# Side-chain swaps in a minibinder against a Micrococcales tail assembly chaperone

The site on this tail assembly chaperone from Micrococcales posed a problem of mixed chemistry. Its largely helical surface placed leucines and other nonpolar side chains among several acidic ones, so a binder had to cover greasy patches without stranding charges away from water. The starting design was a helical minibinder of 77 residues.

Target sequence: MSDTKTVPAGAKKPQDHKPKTETEDGKRVVEVRGEKFTIEADAFDDFELLDDLSALEDGDATKLPGVLRRLVGKDQYAQALDLARDEDTGRVSIEAGAELVSDMLGAAAPN

Starting binder: SEFLRIRDRLIELYNEYRRGPSEEAREAFRREFREFRRLRASTEPSEEEREIILEILIIAAAFIMPVVVVRLKRARQ

Predicted structure:
Amino acid sequence: MSDTKTVPAGAKKPQDHKPKTETEDGKRVVEVRGEKFTIEADAFDDFELLDDLSALEDGDATKLPGVLRRLVGKDQYAQALDLARDEDTGRVSIEAGAELVSDMLGAAAPN
Amino acid sequence: SEFLRIRDRLIELYNEYRRGPSEEAREAFRREFREFRRLRASTEPSEEEREIILEILIIAAAFIMPVVVVRLKRARQ
């Protein structure tokens, strides 16, 4: 793929727009729901992550917290969970957690 | 590279599934990923191909979660 699809000639943006965060030595910086997270590329070379994802596909939702933790690491886990927290109940429902993990993985995936 | 073609096809199917979940798109994704596994088993990847392979693994992981979300919503009925 080229680095951009086309160079649009019509709608100019100011040249001061900031570049997207680049990968650095196997790290990806992603933006999810307005917040940035660093995801180690090595996280995807992980049998336990793969096992947890397979279990999720088979219906074992108890693997969701572990998948999130493996994706973002222990230091970013609380920040990530807060994105899915219900403001009224204070809880992160299973469905909201699954949607969050889906957003995280989609943001890390190539476009 | 054949890995690049597979990656691009998997991305297309992932985006299609997100727009409208269907068993047809899910099965197409699974077929393409099986093709990847066959190619990976028979090919010693170059350094450049290893990056593409990592991207394939990421998109395959990413595809699982929309499936999980659909199933969770279905289970609430």
């Amino acid at each position: 793929m080229s680095d951009t699809k086309t160079v649009p000639a019509g709608a100019k943006k100011p040249q001061d727009h900031k570049p997207k965060t680049e990968t650095e030595d196997g790290k990806r910086v992603v933006e999810v729901r307005g917040e940035k997270f660093t995801i180690e590329a090595d996280a995807f070379d992980d049998f336990e992550l793969l096992d947890d994802l397979s279990a999720l596909e088979d219906g074992d939702a108890t693997k969701l917290p572990g998948v999130l933790r493996r994706l973002v690491g222990k230091d970013q886990y609380a920040q990530a969970l807060d994105l899915a927290r219900d403001e009224d109940t204070g809880r992160v429902s299973i469905e909201a957690g699954a949607e969050l993990v889906s957003d995280m993985l989609g943001a890390a995936a190539p476009n | 590279s054949e890995f690049l073609r597979i990656r691009d096809r998997l991305i297309e199917l992932y985006n299609e599934y997100r727009r409208g979940p269907s068993e047809e798109a899910r099965e197409a994704f699974r077929r393409e990923f099986r093709e990847f596994r066959r190619l990976r088993a028979s090919t010693e990847p170059s350094e450049e191909e290893r990056e593409i392979i990592l991207e394939i693994l990421i998109i395959a992981a990413a595809f699982i979660m929309p499936v999980v979300v659909v199933r969770l919503k279905r289970a609430r009925q």

All structures and effects on binding described here came from prediction, not from measurement. Each trial was built on the best design so far, called the parent, and compared with it.

## Trial 1: Glu55→Ile

Tried Glu55→Ile; predicted binding dropped sharply. Both side chains, on binder helix 3, rested against target Pro110, but binder Ile11 lost its hold on target Pro110 and Asn111. The branched, nonpolar replacement may have disturbed the seating of the target's C-terminal tail.

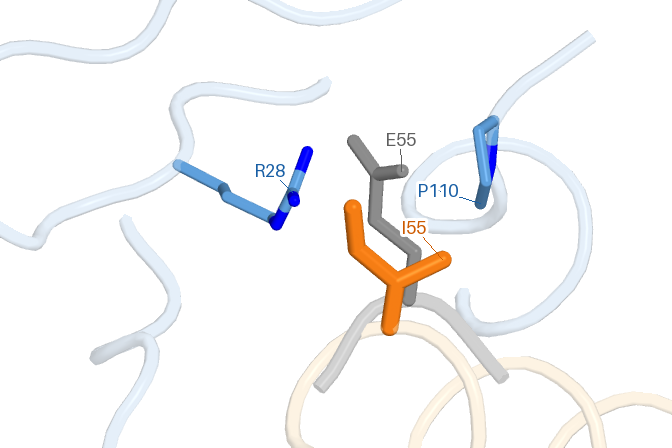
Glu55→Ile near target Arg28 and Pro110, with the old side chain gray, the new one orange and target residues blue. Each close-up shows one of several predicted models, with close polar atoms joined by dashes; the description keeps to bonds found in a majority of the models.

## Trial 2: Asp8→Ala/Tyr14→Thr

The Asp8→Ala/Tyr14→Thr variant was predicted to associate less readily than the parent. On binder helix 1, position 8 made no lasting contact in either form, while the shorter Thr14 gave up tyrosine's glancing touch on target Ser102 and Gly106. Binder Ala61 gained target Leu105, but binder Ile11 lost target Pro110. Neither swap could be blamed alone.

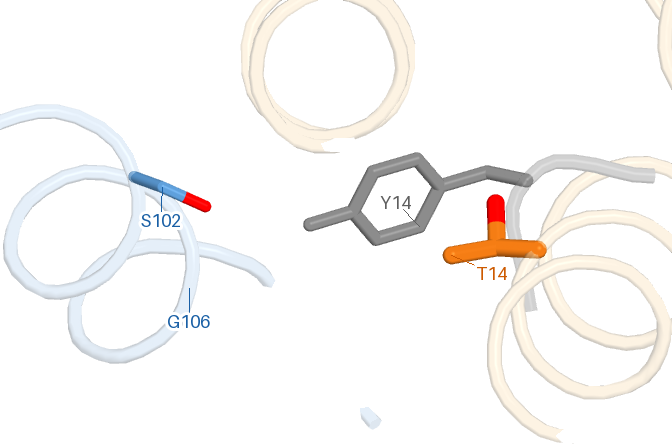
Tyr14→Thr beside target Ser102 and Gly106.

## Trial 3: Leu57→Arg

With Leu57→Arg, modelled binding improved, and the swap was kept. Neither residue at this helix 3 position steadily touched the target. Elsewhere, binder Arg18 formed a salt bridge with target Asp103, and binder Met65 reached target Leu64. The benefit may have been indirect, through a small adjustment in how the binder sat.

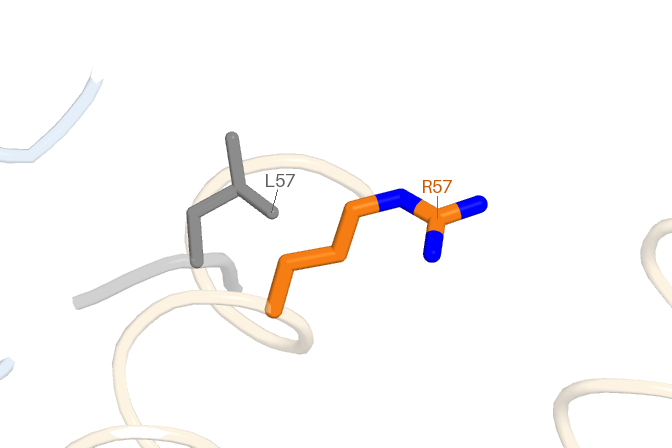
Leu57→Arg, with no target residue near enough to draw.

## Trial 4: Val69→Arg/Arg71→Asp

Introduced Val69→Arg/Arg71→Asp; the binder was now expected to bind far less readily. On helix 3, Arg69 kept valine's contacts with target Ala98 and Glu99, but Asp71 lost the hydrogen bond to the backbone of target Glu57. Salt bridges from binder Arg18 to target Asp103 and binder Lys73 to target Glu99 also vanished, although binder Arg26 gained one with target Glu57. Placing an acid beside that glutamate plausibly hurt, but the swaps were not separated.

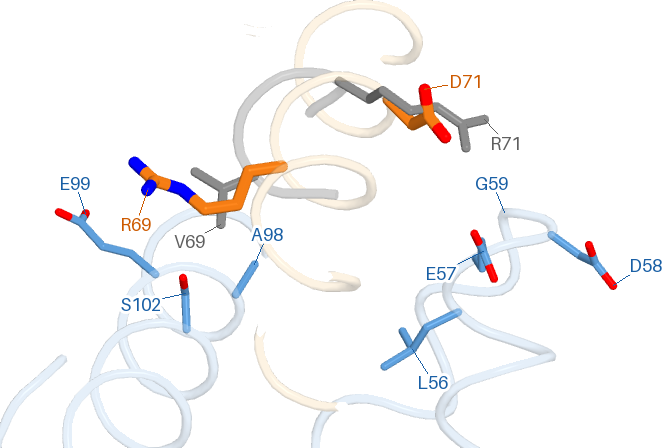
Val69→Arg/Arg71→Asp among target residues including Glu57, Ala98 and Glu99.

## Trial 5: Glu51→Tyr

Tried Glu51→Tyr; binding held about steady in the model, and the parent stayed. The pose shifted, yet neither side chain at this helix 3 position found a stable partner on the target, which may explain the indifference.

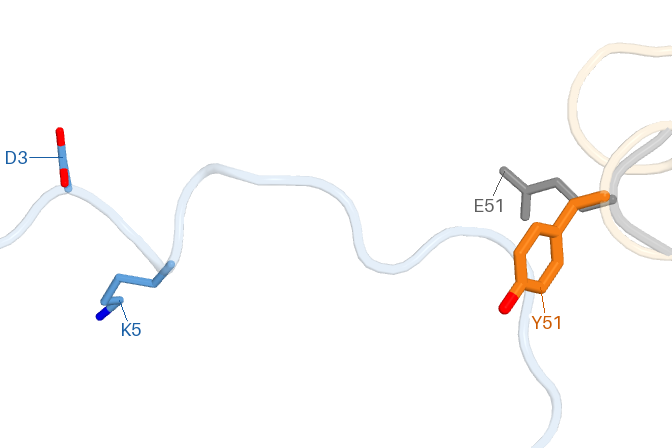
Glu51→Tyr with target Asp3 and Lys5.

## Trial 6: Glu51→Leu/Ala61→Pro

The Glu51→Leu/Ala61→Pro variant was computed to associate far less readily than the parent. It could not be placed reliably on the target, so its contacts were unknown. In the parent, Glu51 had no steady partner and Ala61 grazed target Leu50 and Leu53. Proline lacks the backbone hydrogen that helices use for bonding and may have distorted helix 3 here, though it was not tested alone.

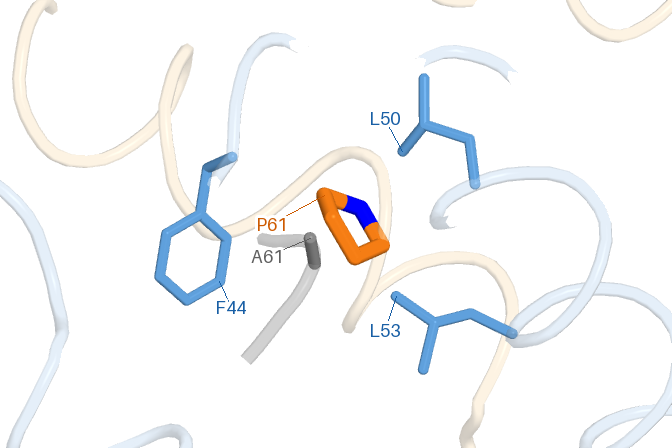
Ala61→Pro near target Phe44, Leu50 and Leu53.

## Trial 7: Arg18→Tyr/Met65→Val

With Arg18→Tyr/Met65→Val, predicted binding weakened greatly, and no trustworthy pose emerged. The parent's Arg18, on helix 1, had paired with target Asp103, while its Met65, on helix 3, lay among target Leu53, Leu64, Ala98, Val101, Ser102 and Leu105. Tyrosine removed the charge, and valine brought a branched shape less suited to helices. Either or both could have been responsible.

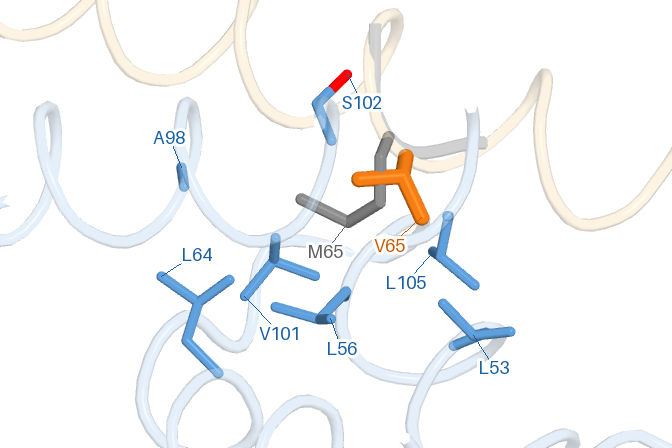
Met65→Val laid onto the parent's pose, amid target residues including Leu53, Leu64, Val101 and Leu105.

## Trial 8: Pro66→His

Introduced Pro66→His; the binder now bound more readily in the model and became the parent. Histidine, like proline, only brushed target Ser102. Elsewhere, binder Arg26 and Glu51 gained salt bridges with target Glu57 and Arg28, respectively, and binder Leu54 met target Phe44. Binder Arg18 lost target Asp103, and binder Ile58 lost target Pro110. Removing a proline may have let helix 3 settle differently along the site.

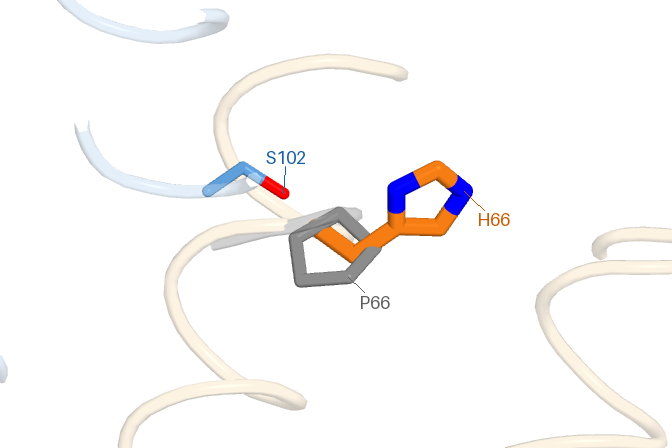
Pro66→His beside target Ser102.

## Trial 9: Arg26→His/Val68→Trp

Tried Arg26→His/Val68→Trp; computed binding fell steeply. On binder helix 2, His26 lost the salt bridge to target Glu57. On helix 3, Trp68 kept valine's contact with target Leu56, hydrogen-bonded to its backbone and reached target Ala61. However, binder Ile64 and Met65 both left target Leu53, and binder Arg57 left target Phe44. The bulky ring may have propped the helix away, though the lost charge could also have mattered.

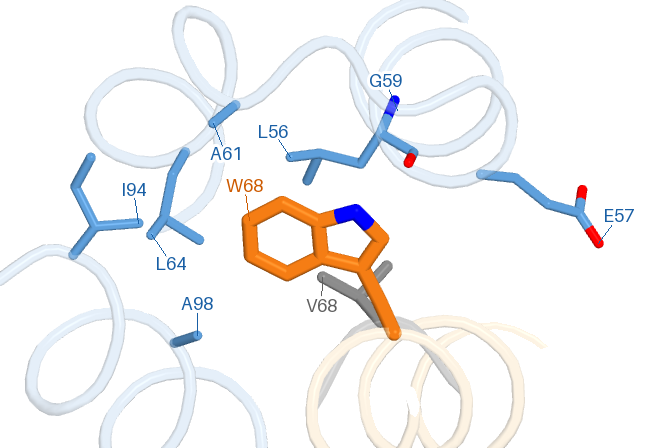
Val68→Trp among target residues including Leu56, Glu57 and Ala61.

## Trial 10: Glu47→Ala

The Glu47→Ala variant was predicted to associate about as readily as the parent and was not kept. This position, early in binder helix 3, had no persistent target contact before or after, so trimming it apparently cost little.

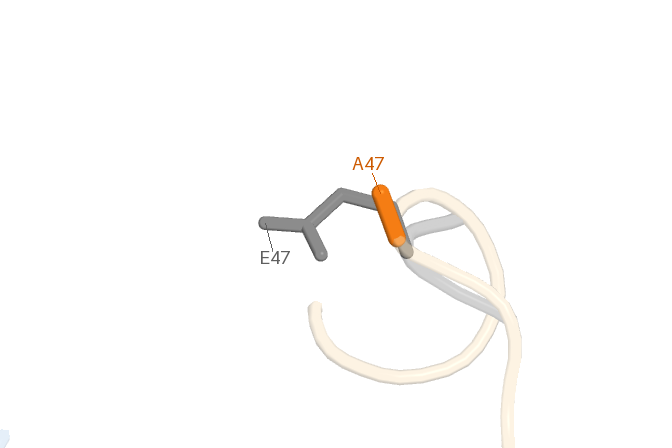
Glu47→Ala, with no target residue within drawing range.

## Trial 11: Ile64→Val/Lys73→Phe

With Ile64→Val/Lys73→Phe, modelled binding weakened. On binder helix 3, the smaller Val64 still lay against target Leu53 and Glu57. Phe73 gave up lysine's salt bridge with target Glu99 and only skimmed target Glu95. A nonpolar ring seemed a poor match for that acidic patch, although thinner packing at binder position 64 may have contributed.

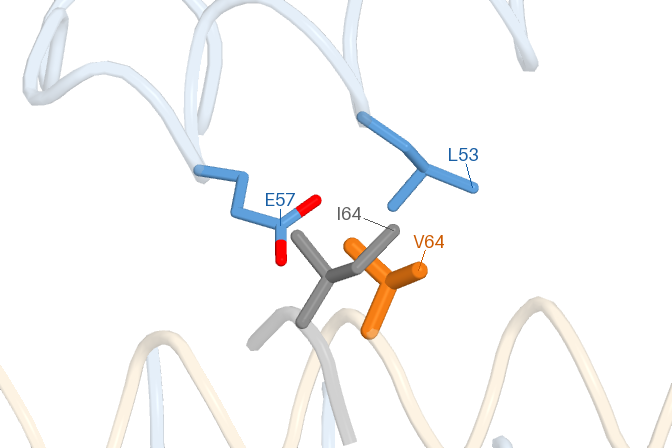
Ile64→Val beside target Leu53 and Glu57.

## Trial 12: Lys73→Arg

Introduced Lys73→Arg; the binder was expected to bind much as before, and lysine stayed. Arginine preserved the salt bridge to target Glu99, suggesting that positive charge mattered more here than the shape carrying it.

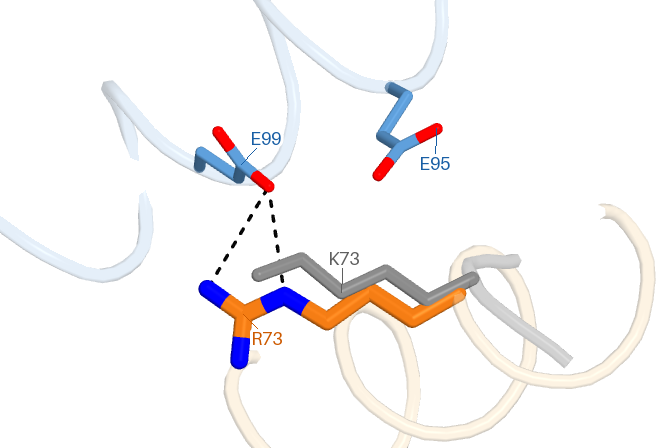
Lys73→Arg with target Glu95 and Glu99.

## Trial 13: Arg57→Met

Tried Arg57→Met; predicted binding held roughly level. In this parent, Arg57 touched target Phe44 and formed a salt bridge with target Asp45. Methionine instead leaned on target Leu50, while binder Ala61 picked up target Phe44. Nonpolar packing may have offset the lost charge pair. Arginine was retained.

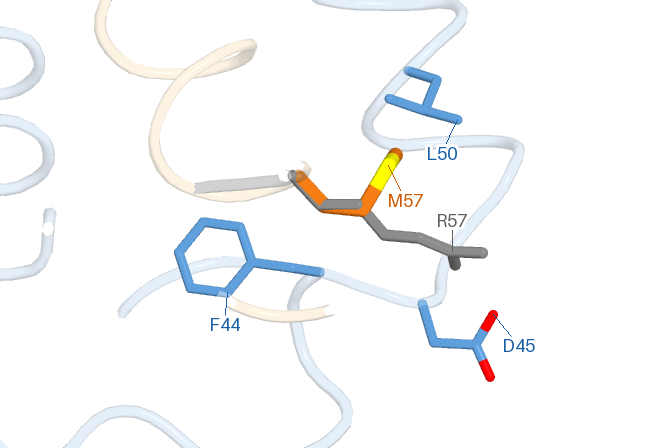
Arg57→Met near target Phe44, Asp45 and Leu50.

## Trial 14: His66→Leu

The His66→Leu variant associated about as readily as the parent in the model, and histidine remained. Leucine also made only marginal contact with target Ser102. That such different side chains fared alike suggested that the earlier gain came from removing proline.

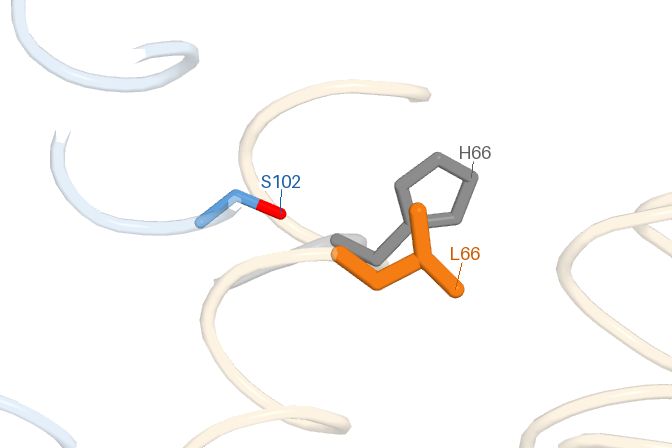
His66→Leu beside target Ser102.

## Trial 15: Glu55→Lys

With Glu55→Lys, computed binding weakened. Lysine still rested on target Pro110, but binder Ile11 lost target Asn111, as it had with isoleucine at position 55. Both replacements removed an acid near target Arg28, so glutamate may have offered a useful attraction even without a steady salt bridge.

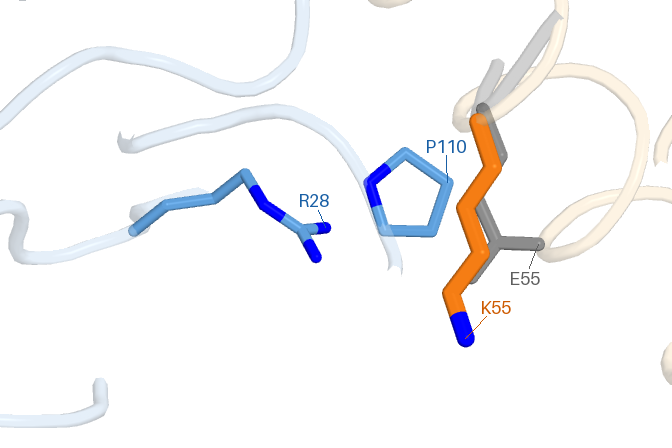
Glu55→Lys near target Arg28 and Pro110.

## Trial 16: Ile11→Val/Met65→Ala

Introduced Ile11→Val/Met65→Ala; the binder was now predicted to bind more readily, and both swaps were carried forward. On helix 1, Val11 kept target Pro110 and Asn111. On helix 3, Ala65 retained only target Val101 and Ser102 from methionine's broad footprint.

Binder Arg7 now touched target Pro110, and binder Arg18 gained a hydrogen bond to target Ser102 and a salt bridge with target Asp103. Meanwhile, binder Arg26 lost target Glu57, and binder Arg57 lost target Phe44 and Asp45. Smaller side chains may have let helix 1 approach more closely, and alanine suits a helix better than the valine tried earlier at position 65. Neither swap could be credited alone.

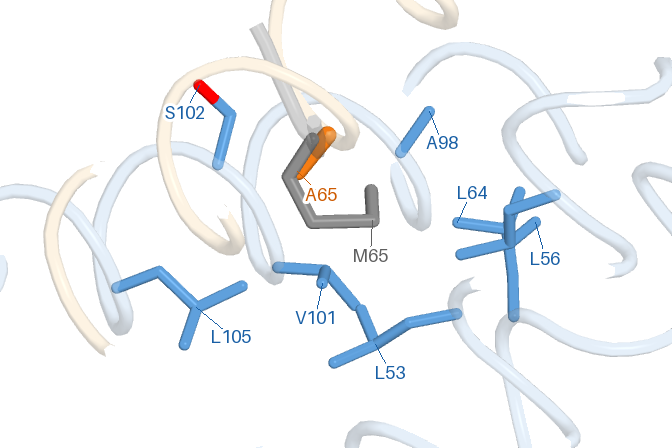
Met65→Ala amid target residues including Leu53, Val101, Ser102 and Leu105.

## Trial 17: Arg7→Val

Tried Arg7→Val; modelled binding was about unchanged, and the parent stood. The shorter side chain on helix 1 scarcely reached target Pro110, where arginine had rested, while binder Glu55 gained a salt bridge with target Arg28. The two changes may have balanced.

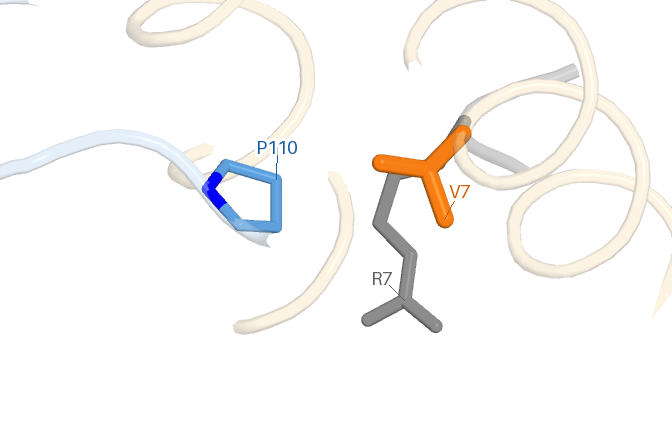
Arg7→Val beside target Pro110.

## The resulting design: Ile11→Val/Leu57→Arg/Met65→Ala/Pro66→His

The best design came from trial 16. It was predicted to bind far better than the starting design, with a confidently modelled interface.

Final binder: SEFLRIRDRLVELYNEYRRGPSEEAREAFRREFREFRRLRASTEPSEEEREIILEIRIIAAAFIAHVVVVRLKRARQ

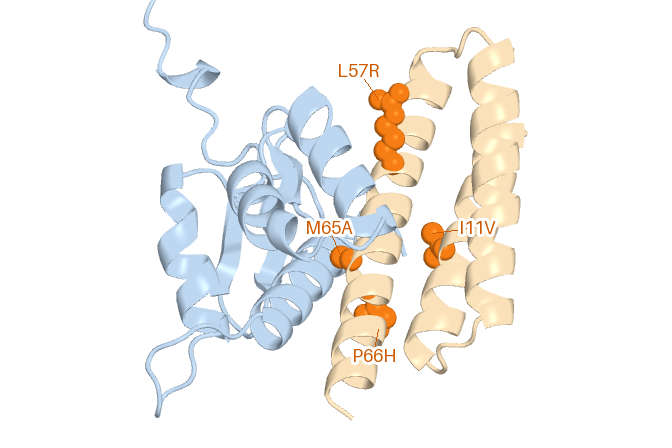
The whole final complex, with the target pale blue, the binder pale orange and the side chains that differ from the start as orange spheres.

## What the predictions favored

The predictions favored a helix 3 face of small and medium nonpolar side chains. Binder Leu54 and Ile58 covered target Phe44, binder Ala61 and Ala62 met target Leu105, and binder Ile64 and Val68 covered target Leu56. Binder Ala65, Val69 and Leu72 met target Val101, Ala98 and Ile94, respectively. At the target's tail, the preferred binder residues were a modest aliphatic one at position 11 and glutamate at 55.

Around this face, the models favored positive side chains opposite the target's acids: binder Arg18 at target Asp103, binder Arg30 and Arg71 at target Glu57, binder Arg76 at target Glu95, and lysine or arginine at binder position 73 for target Glu99. Several of these nonpolar and charged positions were never varied, so their roles rested on modelled contacts alone. Binder position 57 accepted arginine or methionine, and position 66 histidine or leucine.

The predictions argued against proline at binder position 66 and isoleucine or lysine at 55. With less certainty, because the swaps came in pairs, they also disfavored proline at 61, valine at 65, tryptophan at 68 and the loss of positive charges facing target acids. A side chain that touched more of the target did not reliably improve predicted binding; the fit of the whole binder appeared to matter more.